The target is a helix-turn-helix protein from a Lachnospiraceae bacterium: MENITSNLRNVRTEKNISQLELSAKTGISVRCIKYYEALTRIPSLLNAYKLSETLETPITELFPYSDKTT

Our starting binder is an antibody Fv, with a heavy and a light variable domain: VH: QVQLVQSGAEVKKPGASVKVSCKASGYTFTRYSISWVRQAPGQGLEWMGVIYRGGSTAYAQKLQGRVTMTTDTSTSTAYMELRSLRSDDTAVYYCARRDGLIMDVWGQGTTVTVSS VL: DIQMTQSPSSLSASVGDRVTITCRASEDINNYLSWYQQKPGKAPKLLIYAADKLETGVPSRFSGSGSGTDFTLTISSLQPEDFATYYCQQSYNKYTFGQGTKLEIK

Backbone model:
Amino acid sequence: MENITSNLRNVRTEKNISQLELSAKTGISVRCIKYYEALTRIPSLLNAYKLSETLETPITELFPYSDKTT
Amino acid sequence: QVQLVQSGAEVKKPGASVKVSCKASGYTFTRYSISWVRQAPGQGLEWMGVIYRGGSTAYAQKLQGRVTMTTDTSTSTAYMELRSLRSDDTAVYYCARRDGLIMDVWGQGTTVTVSS
Amino acid sequence: DIQMTQSPSSLSASVGDRVTITCRASEDINNYLSWYQQKPGKAPKLLIYAADKLETGVPSRFSGSGSGTDFTLTISSLQPEDFATYYCQQSYNKYTFGQGTKLEIK
């Protein structure tokens, strides 16, 4: 758990996508997107896939395992 | 040891293109994304864009349409091509490995000079 | 875009001094702030991430603090190798660097 970090906000903003727009495209509430960006909640596997598909970015980029040597 | 080694200095005329290479060693290339940052003479650092794991990209808005970032996983090499060069593109160009939100390993830099 | 403003733009100090450099964001960036060191002719080197976390291999005389809009990098006892330019960088909304603070020998 503490070895996972969230890169979701960074990737979303680099691609110029608002939280509202991401919510509309994924069906995930803005509230949940905020939780996932802050990593106060970990997304379900299904929601991780929805985010990955919408952002065209692998789950491992969005929620990296934070071992510096891997 | 983790290392990024960039191609050598380039002198170009306005309107030309430049392609800078960035060869990675000492880590599993496909497990990290690569960001590109440039620095004009006497100026600060400017983020140009990123190529993510899996190959999708995001570019700084001012460079959109003029820049292409690619990778060759068989040679562990990232490339940045900047087209339609202008004199204000004169800068040192850096590649950097991204580990989440941070750029923890940087290449040595490639000087690109654009002069008429 | 989020603007990052550093203070001072340049600073003269002696070996052994305590040095403080500040960085202000144009909007709340939580703790999404990193500090980099750059020596002439060299690439930047990461020092601090997440506002206050020391990167591996960076001497403990470096420390970071702050959250929201106001951030500080402190060098507790300046060493000869610390004369460089320092940049803050936000990663809350894309990437934006401060204009830099040049630390020179007095």
């Amino acid at each position: 758990m503490e070895n996972i970090t969230s890169n979701l906000r960074n990737v979303r903003t680099e691609k110029n996508i608002s939280q509202l727009e991401l919510s509309a495209k994924t069906g995930i509430s803005v509230r949940c997107i905020k939780y996932y960006e802050a990593l106060t909640r970990i997304p379900s596997l299904l929601n991780a896939y929805k985010l990955s598909e919408t952002l065209e970015t692998p789950i491992t980029e969005l929620f990296p395992y934070s071992d510096k040597t891997t | 040891q983790v290392q990024l080694v960039q191609s050598g200095a380039e002198v170009k005329k306005p309107g030309a293109s430049v392609k800078v290479s960035c060869k990675a060693s000492g880590y599993t290339f496909t497990r990290y994304s690569i960001s590109w940052v440039r620095q004009a003479p006497g100026q600060g650092l400017e983020w140009m864009g990123v190529i993510y794991r899996g190959g999708s990209t995001a570019y700084a808005q001012k460079l959109q349409g003029r820049v292409t970032m690619t990778t060759d996983t068989s040679t562990s090499t990232a490339y940045m091509e900047l087209r339609s060069l202008r004199s204000d593109d004169t800068a040192v160009y850096y590649c950097a490995r991204r580990d989440g939100l941070i750029m923890d390993v940087w290449g040595q830099g490639t000087t690109v000079t654009v002069s008429s | 875009d989020i603007q990052m403003t550093q203070s001072p733009s340049s600073l003269s100090a002696s070996v052994g001094d305590r040095v403080t450099i500040t960085c202000r964001a144009s909007e709340d960036i939580n703790n999404y702030l990193s500090w980099y060191q750059q020596k002439p002719g060299k690439a930047p080197k990461l020092l601090i991430y997440a506002a206050d976390k020391l990167e591996t291999g960076v001497p403990s005389r470096f420390s970071g603090s702050g959250s929201g809009t106001d951030f500080t990098l402190t060098i507790s006892s300046l060493q000869p190798e610390d004369f460089a330019t320092y940049y803050c960088q936000q990663s809350y909304n894309k990437y934006t660097f401060g204009q830099g603070t040049k630390l020179e020998i007095k």

The site takes in the target's helical residues R9, N10, V11, T13, E14, K15, E37, L55, T60 and E61, and its loop residues N7, N16, E56, T57 and P58. Numbering is sequential along each chain; antibody residues are labelled heavy or light, and the rest are the target's. Every structure and outcome here is a computational prediction, with no assay behind it.

The starting design, which has no reliable pose, is our current lead. The first candidate combines heavy R97Y in CDR-H3 with light S91R and K94A in CDR-L3, and it comes out behind in the prediction. Neither design settles on the target, so contacts cannot tell us why. We keep the start.

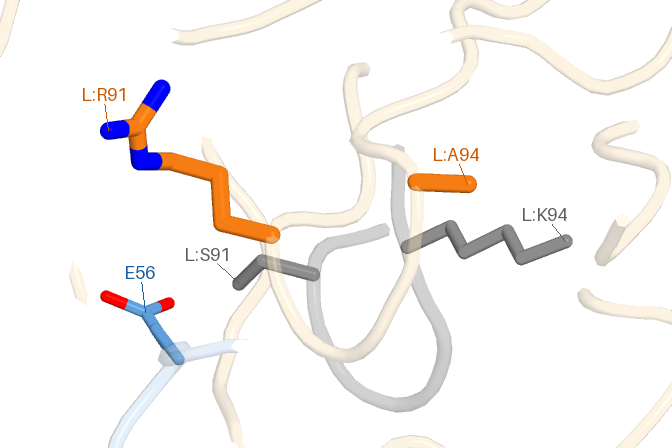
Light K94A and S91R with target E56, the old binder laid onto the new pose; old side chains are gray, new ones orange and target residues blue. Throughout, dashed lines are the polar contacts of just the one model drawn; the discussion ignores those that don't recur across predictions.

Next come light T56E in CDR-L2 and light Y95N in CDR-L3, which together are expected to enhance affinity. Now we have a pose. Light N95 hydrogen bonds to E14, a natural pairing of amide and carboxylate, while light E56 makes no lasting contact. That points toward Y95N, although the pair is never separated. This becomes the current lead.

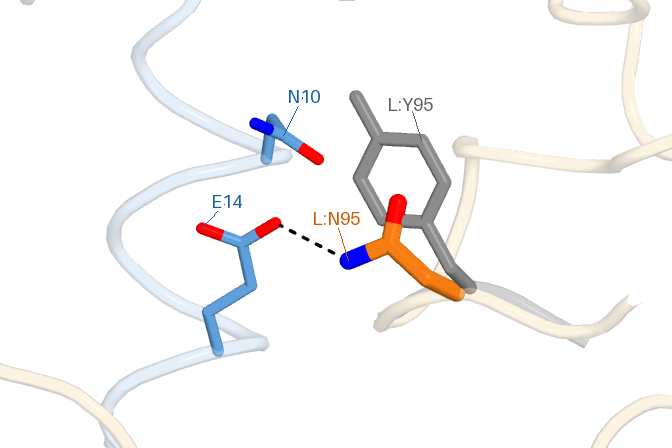
Light Y95N with target N10 and E14.

With heavy S33W, heavy R53Q and light Y92F, we get what is expected to be a much weaker binder. In the current lead, heavy S33 in CDR-H1 grazes E61. Heavy R53 in CDR-H2 lies against P58 and E61, forms a salt bridge with E61 and hydrogen bonds to the T60 backbone. Light Y92 rests on R9 and bonds to it through its own backbone. The candidate has no dependable pose. Tryptophan may crowd the space beside E61, but we cannot single it out.

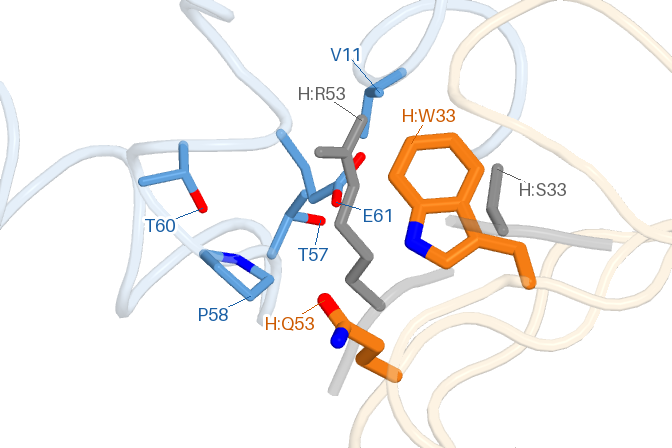
Heavy R53Q and S33W with target V11, T57, P58, T60 and E61.

Heavy G54W in CDR-H2, paired with light Y49D in the framework, is predicted to be severely damaging. The glycine only brushes P58 and the tyrosine only brushes K68, yet the pose becomes uncertain. Perhaps the loop needs glycine's flexibility or small size; those faint contacts explain little.

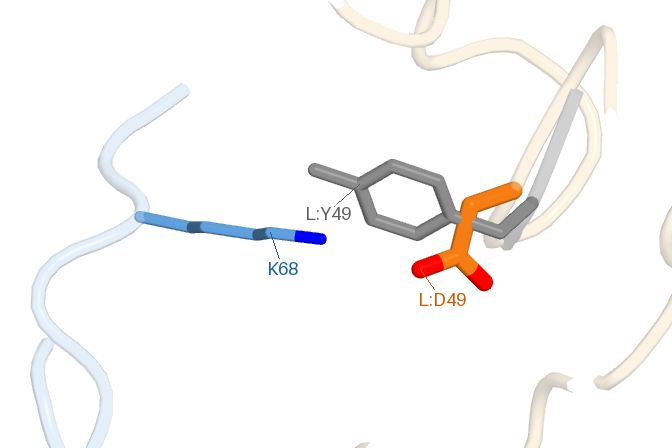
Light Y49D with target K68, the variant laid onto the earlier pose.

Now take heavy S33Y, Y52F and I102K. This candidate comes out far behind in the prediction, with no trustworthy pose. Heavy Y52, in CDR-H2, normally nestles among V11, K15, T57 and E61 and hydrogen bonds to E14, and phenylalanine lacks the hydroxyl for that bond. We also put bulk at heavy 33 and a positive charge at heavy 102, close to K68. Any of these could contribute.

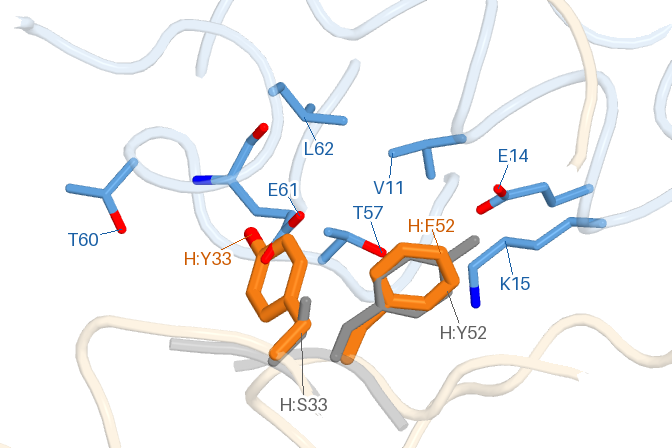
Heavy Y52F and S33Y with target V11, E14, K15, T57, T60, E61 and L62.

Heavy R53M, heavy L101P and light N30E are together expected to enhance affinity greatly. Methionine gives up arginine's salt bridge and its bond to T60, but lies across P58, T60 and E61, with its own backbone hydrogen bonding to E61. A flexible, nonpolar side chain plausibly suits the proline ring. Heavy P101 sits against N10 as leucine did, and may stiffen CDR-H3. Light 30 has no stable contact before or after. The credit belongs to the set, which becomes the current lead.

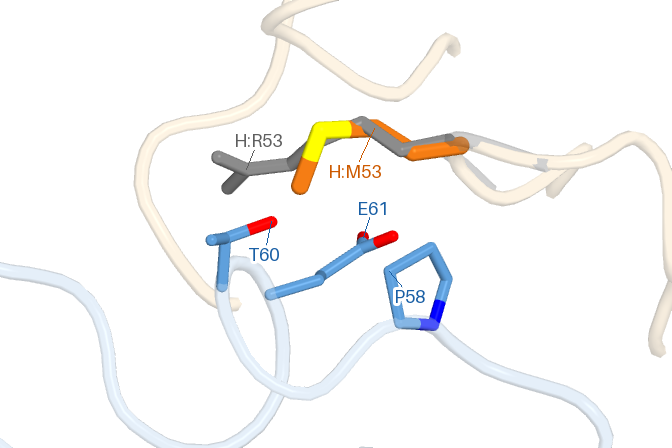
Heavy R53M with target P58, T60 and E61.

The combination of heavy I34M, light N31D and light Y32I is predicted to be tolerated, with essentially no change. The first two positions make no persistent contact either way. Light 32, in CDR-L1, trades a glancing touch on E37 for one on R9, and light Y92 loses its backbone bond to R9. The current lead stays.

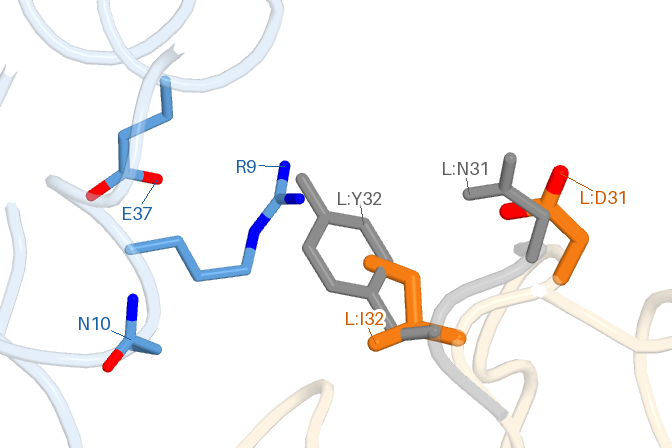
Light Y32I and N31D with target R9, N10 and E37.

Here is a single mutation, heavy D99T in CDR-H3, and it is expected to help. The aspartate forms a salt bridge with K68, whereas threonine has no regular partner. Elsewhere, light Y32 now leans on R9, and light N93 leaves T13. A salt bridge so near the target's end may be worth little, and releasing it may let the antibody seat better, though the contacts do not settle this. We carry T99 forward in the current lead.

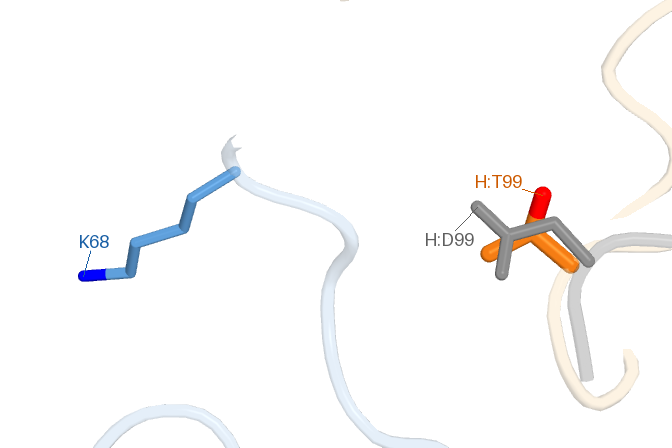
Heavy D99T with target K68.

Heavy R98I with light Y92R and K94R is expected to reduce affinity sharply. Heavy R98 makes a salt bridge with E14, which isoleucine cannot replace. Light Y92 lies on R9, where an arginine would face a like charge. Light K94 rests against T13 and N16, hydrogen bonding to T13 through its backbone and also to N16. With all three replaced, no convincing pose remains, and we cannot divide the blame.

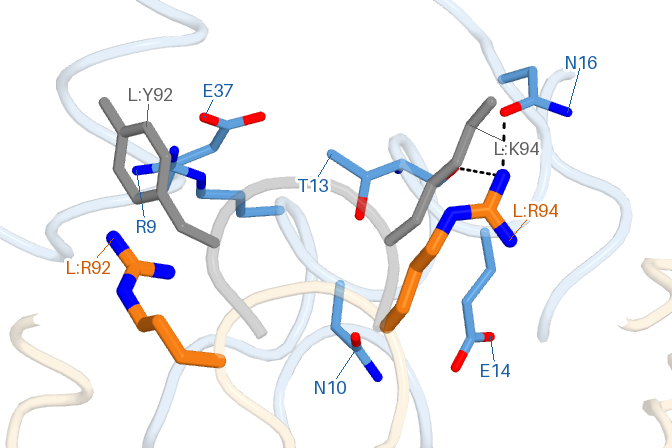
Light K94R and Y92R with target R9, N10, T13, E14, N16 and E37.

The next candidate carries heavy R31V, heavy S56K and light N95H, and is expected to be a far weaker binder. Heavy S56, in CDR-H2, hydrogen bonds to K15 and to the backbone of target E56. Lysine still touches that glutamate but makes neither bond, and brings positive charge near K15. Light H95 keeps the bond to E14, and heavy 31 stays out of steady contact. The pose shifts: light N93 regains T13, but heavy A58 leaves K15, light K94 no longer rests on N16, and light S91 loses its backbone bond to N10.

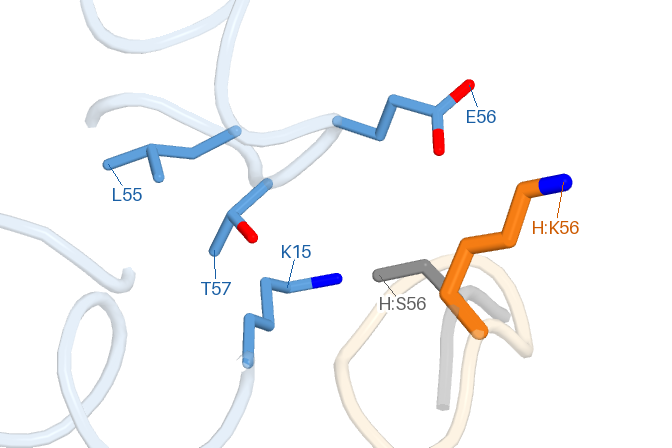
Heavy S56K with target K15, L55, E56 and T57.

Heavy S56M, on its own, is expected to hurt. Like lysine, methionine keeps the contact with target E56 and loses the hydrogen bonds. Because this mutation stands alone, we can more safely infer that the position favors a small hydroxyl, able both to accept a hydrogen bond and to donate one.

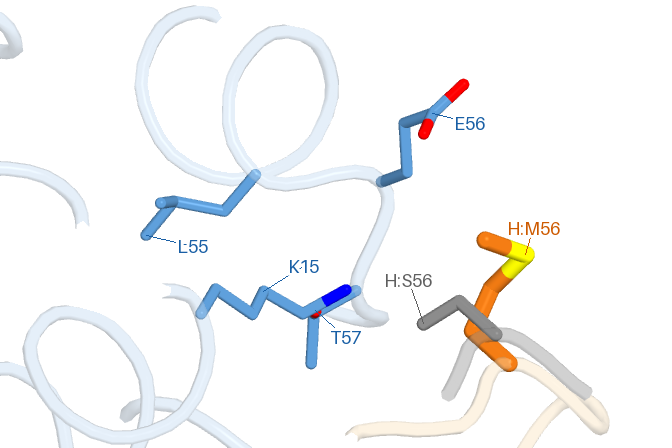
Heavy S56M with target K15, L55, E56 and T57.

Heavy S33D, also alone, is predicted to be highly damaging. In the current lead, this serine hydrogen bonds to E61. With aspartate, the antibody adopts a different pose, where the new side chain forms a salt bridge with K25. The likely cause is repulsion from E61, and the new ion pair does not make up for it.

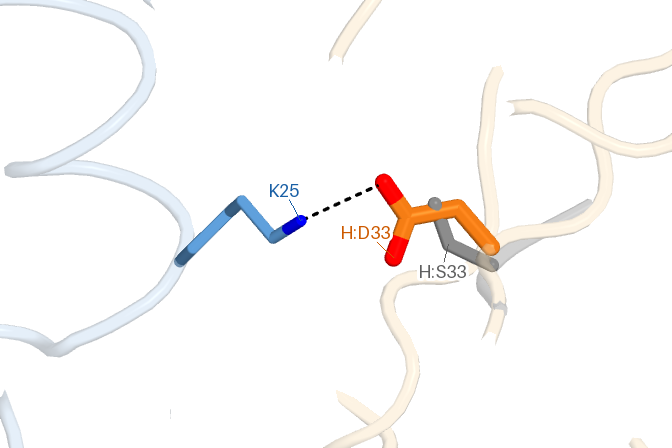
Heavy S33D with target K25, the old binder laid onto the new pose.

What about heavy Y52N? It comes out well behind in the prediction, by a large margin. Asparagine still hydrogen bonds to E14, but the ring's contacts with V11, K15, T57 and E61 disappear. As the pose slides, heavy R31, Y32 and G54 pick up Y65, D67 and E61, respectively. Meanwhile heavy S33 loses its bond to E61, heavy W47 leaves E14 and heavy M53 leaves P58. The hydrogen bond alone seems insufficient without the ring filling this space.

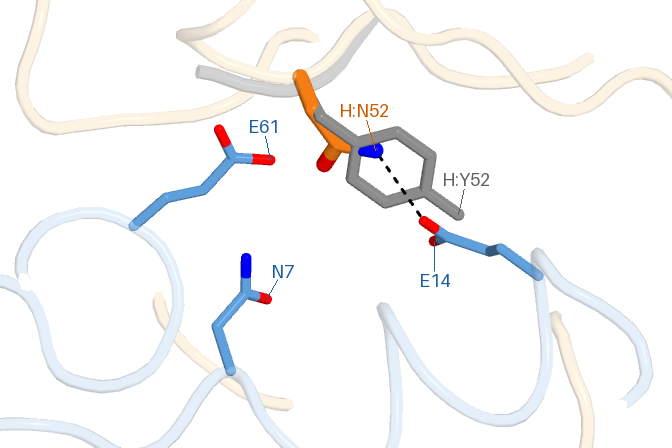
Heavy Y52N with target N7, E14 and E61, the old binder laid onto the new pose.

Heavy S33A, heavy Y52L and light N95E are jointly expected to hurt a great deal, and the model cannot place the antibody reliably. Alanine cannot offer serine's bond to E61, leucine has neither tyrosine's ring nor its hydroxyl, and glutamate puts a negative charge where asparagine bonds to E14. Each is a plausible cause.

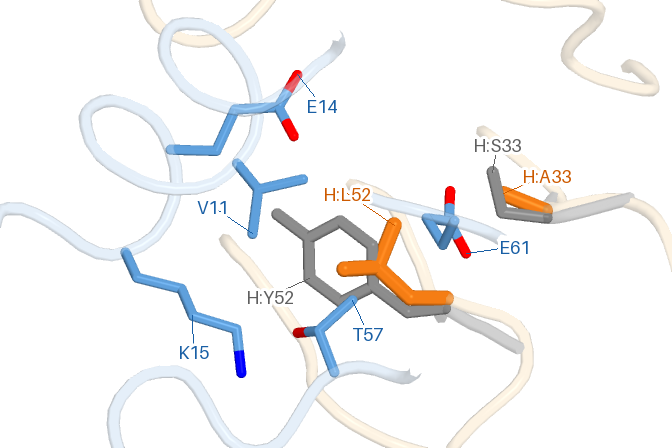
Heavy Y52L and S33A with target V11, E14, K15, T57 and E61, the variant laid onto the earlier pose.

Heavy S33D together with heavy R98P is expected to reduce affinity drastically, and it too lacks a settled pose. Aspartate again replaces a hydrogen-bond partner of E61, while proline removes the salt bridge to E14 and may distort CDR-H3. Since S33D alone already fares so poorly, we cannot tell what the proline adds.

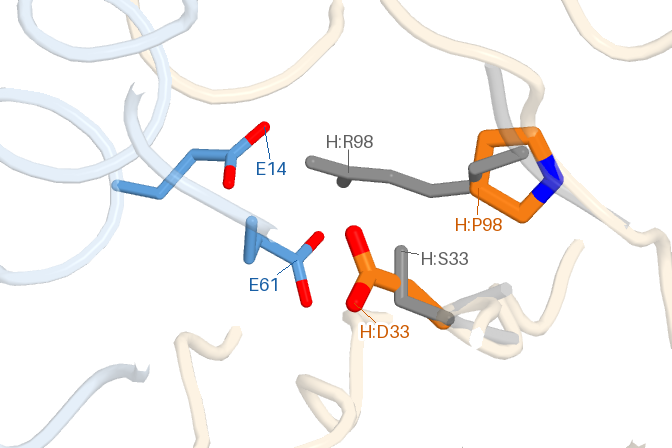
Heavy S33D and R98P with target E14 and E61, the variant laid onto the earlier pose.

So the best design overall is the lead that emerged with heavy D99T. It carries heavy R53M, D99T and L101P and light N30E, T56E and Y95N, has a confidently modelled interface, and is expected to be a much stronger binder than the start: VH: QVQLVQSGAEVKKPGASVKVSCKASGYTFTRYSISWVRQAPGQGLEWMGVIYMGGSTAYAQKLQGRVTMTTDTSTSTAYMELRSLRSDDTAVYYCARRTGPIMDVWGQGTTVTVSS VL: DIQMTQSPSSLSASVGDRVTITCRASEDIENYLSWYQQKPGKAPKLLIYAADKLEEGVPSRFSGSGSGTDFTLTISSLQPEDFATYYCQQSYNKNTFGQGTKLEIK

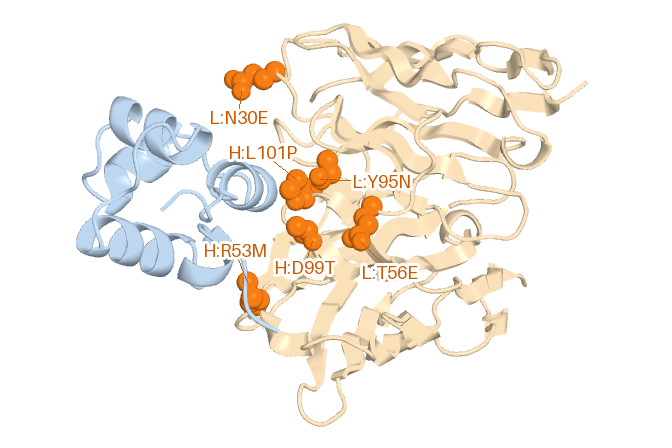
The whole final complex, with the target pale blue, the binder pale orange and side chains that differ from the start as orange spheres.

What does this target want? The predictions favor surrounding E14 with complementary partners: a positive charge at heavy 98, hydrogen-bond donors at heavy 52 and light 95, and heavy W47 and A58 packed alongside. Single mutations give the firmest evidence, favoring tyrosine at heavy 52, serine at heavy 33 for E61, serine at heavy 56 for K15 and the target E56 backbone, and neutral threonine over aspartate at heavy 99.

With less certainty, the predictions favor methionine at heavy 53 over P58, and proline at heavy 101 against N10. The light chain completes the interface, with Y32 and Y92 on R9, the S91 backbone on N10, and K94 on T13 and N16.

They argue against an acid at heavy 33, long side chains at heavy 56 and losing the ring at heavy 52. Bulky aromatics at heavy 33 or 54 and an acid at light 95 are also suspect, though seen only in combinations. And a salt bridge is no goal in itself: here the predictions favor a design that gives up those to E61 and K68 while keeping the one to E14.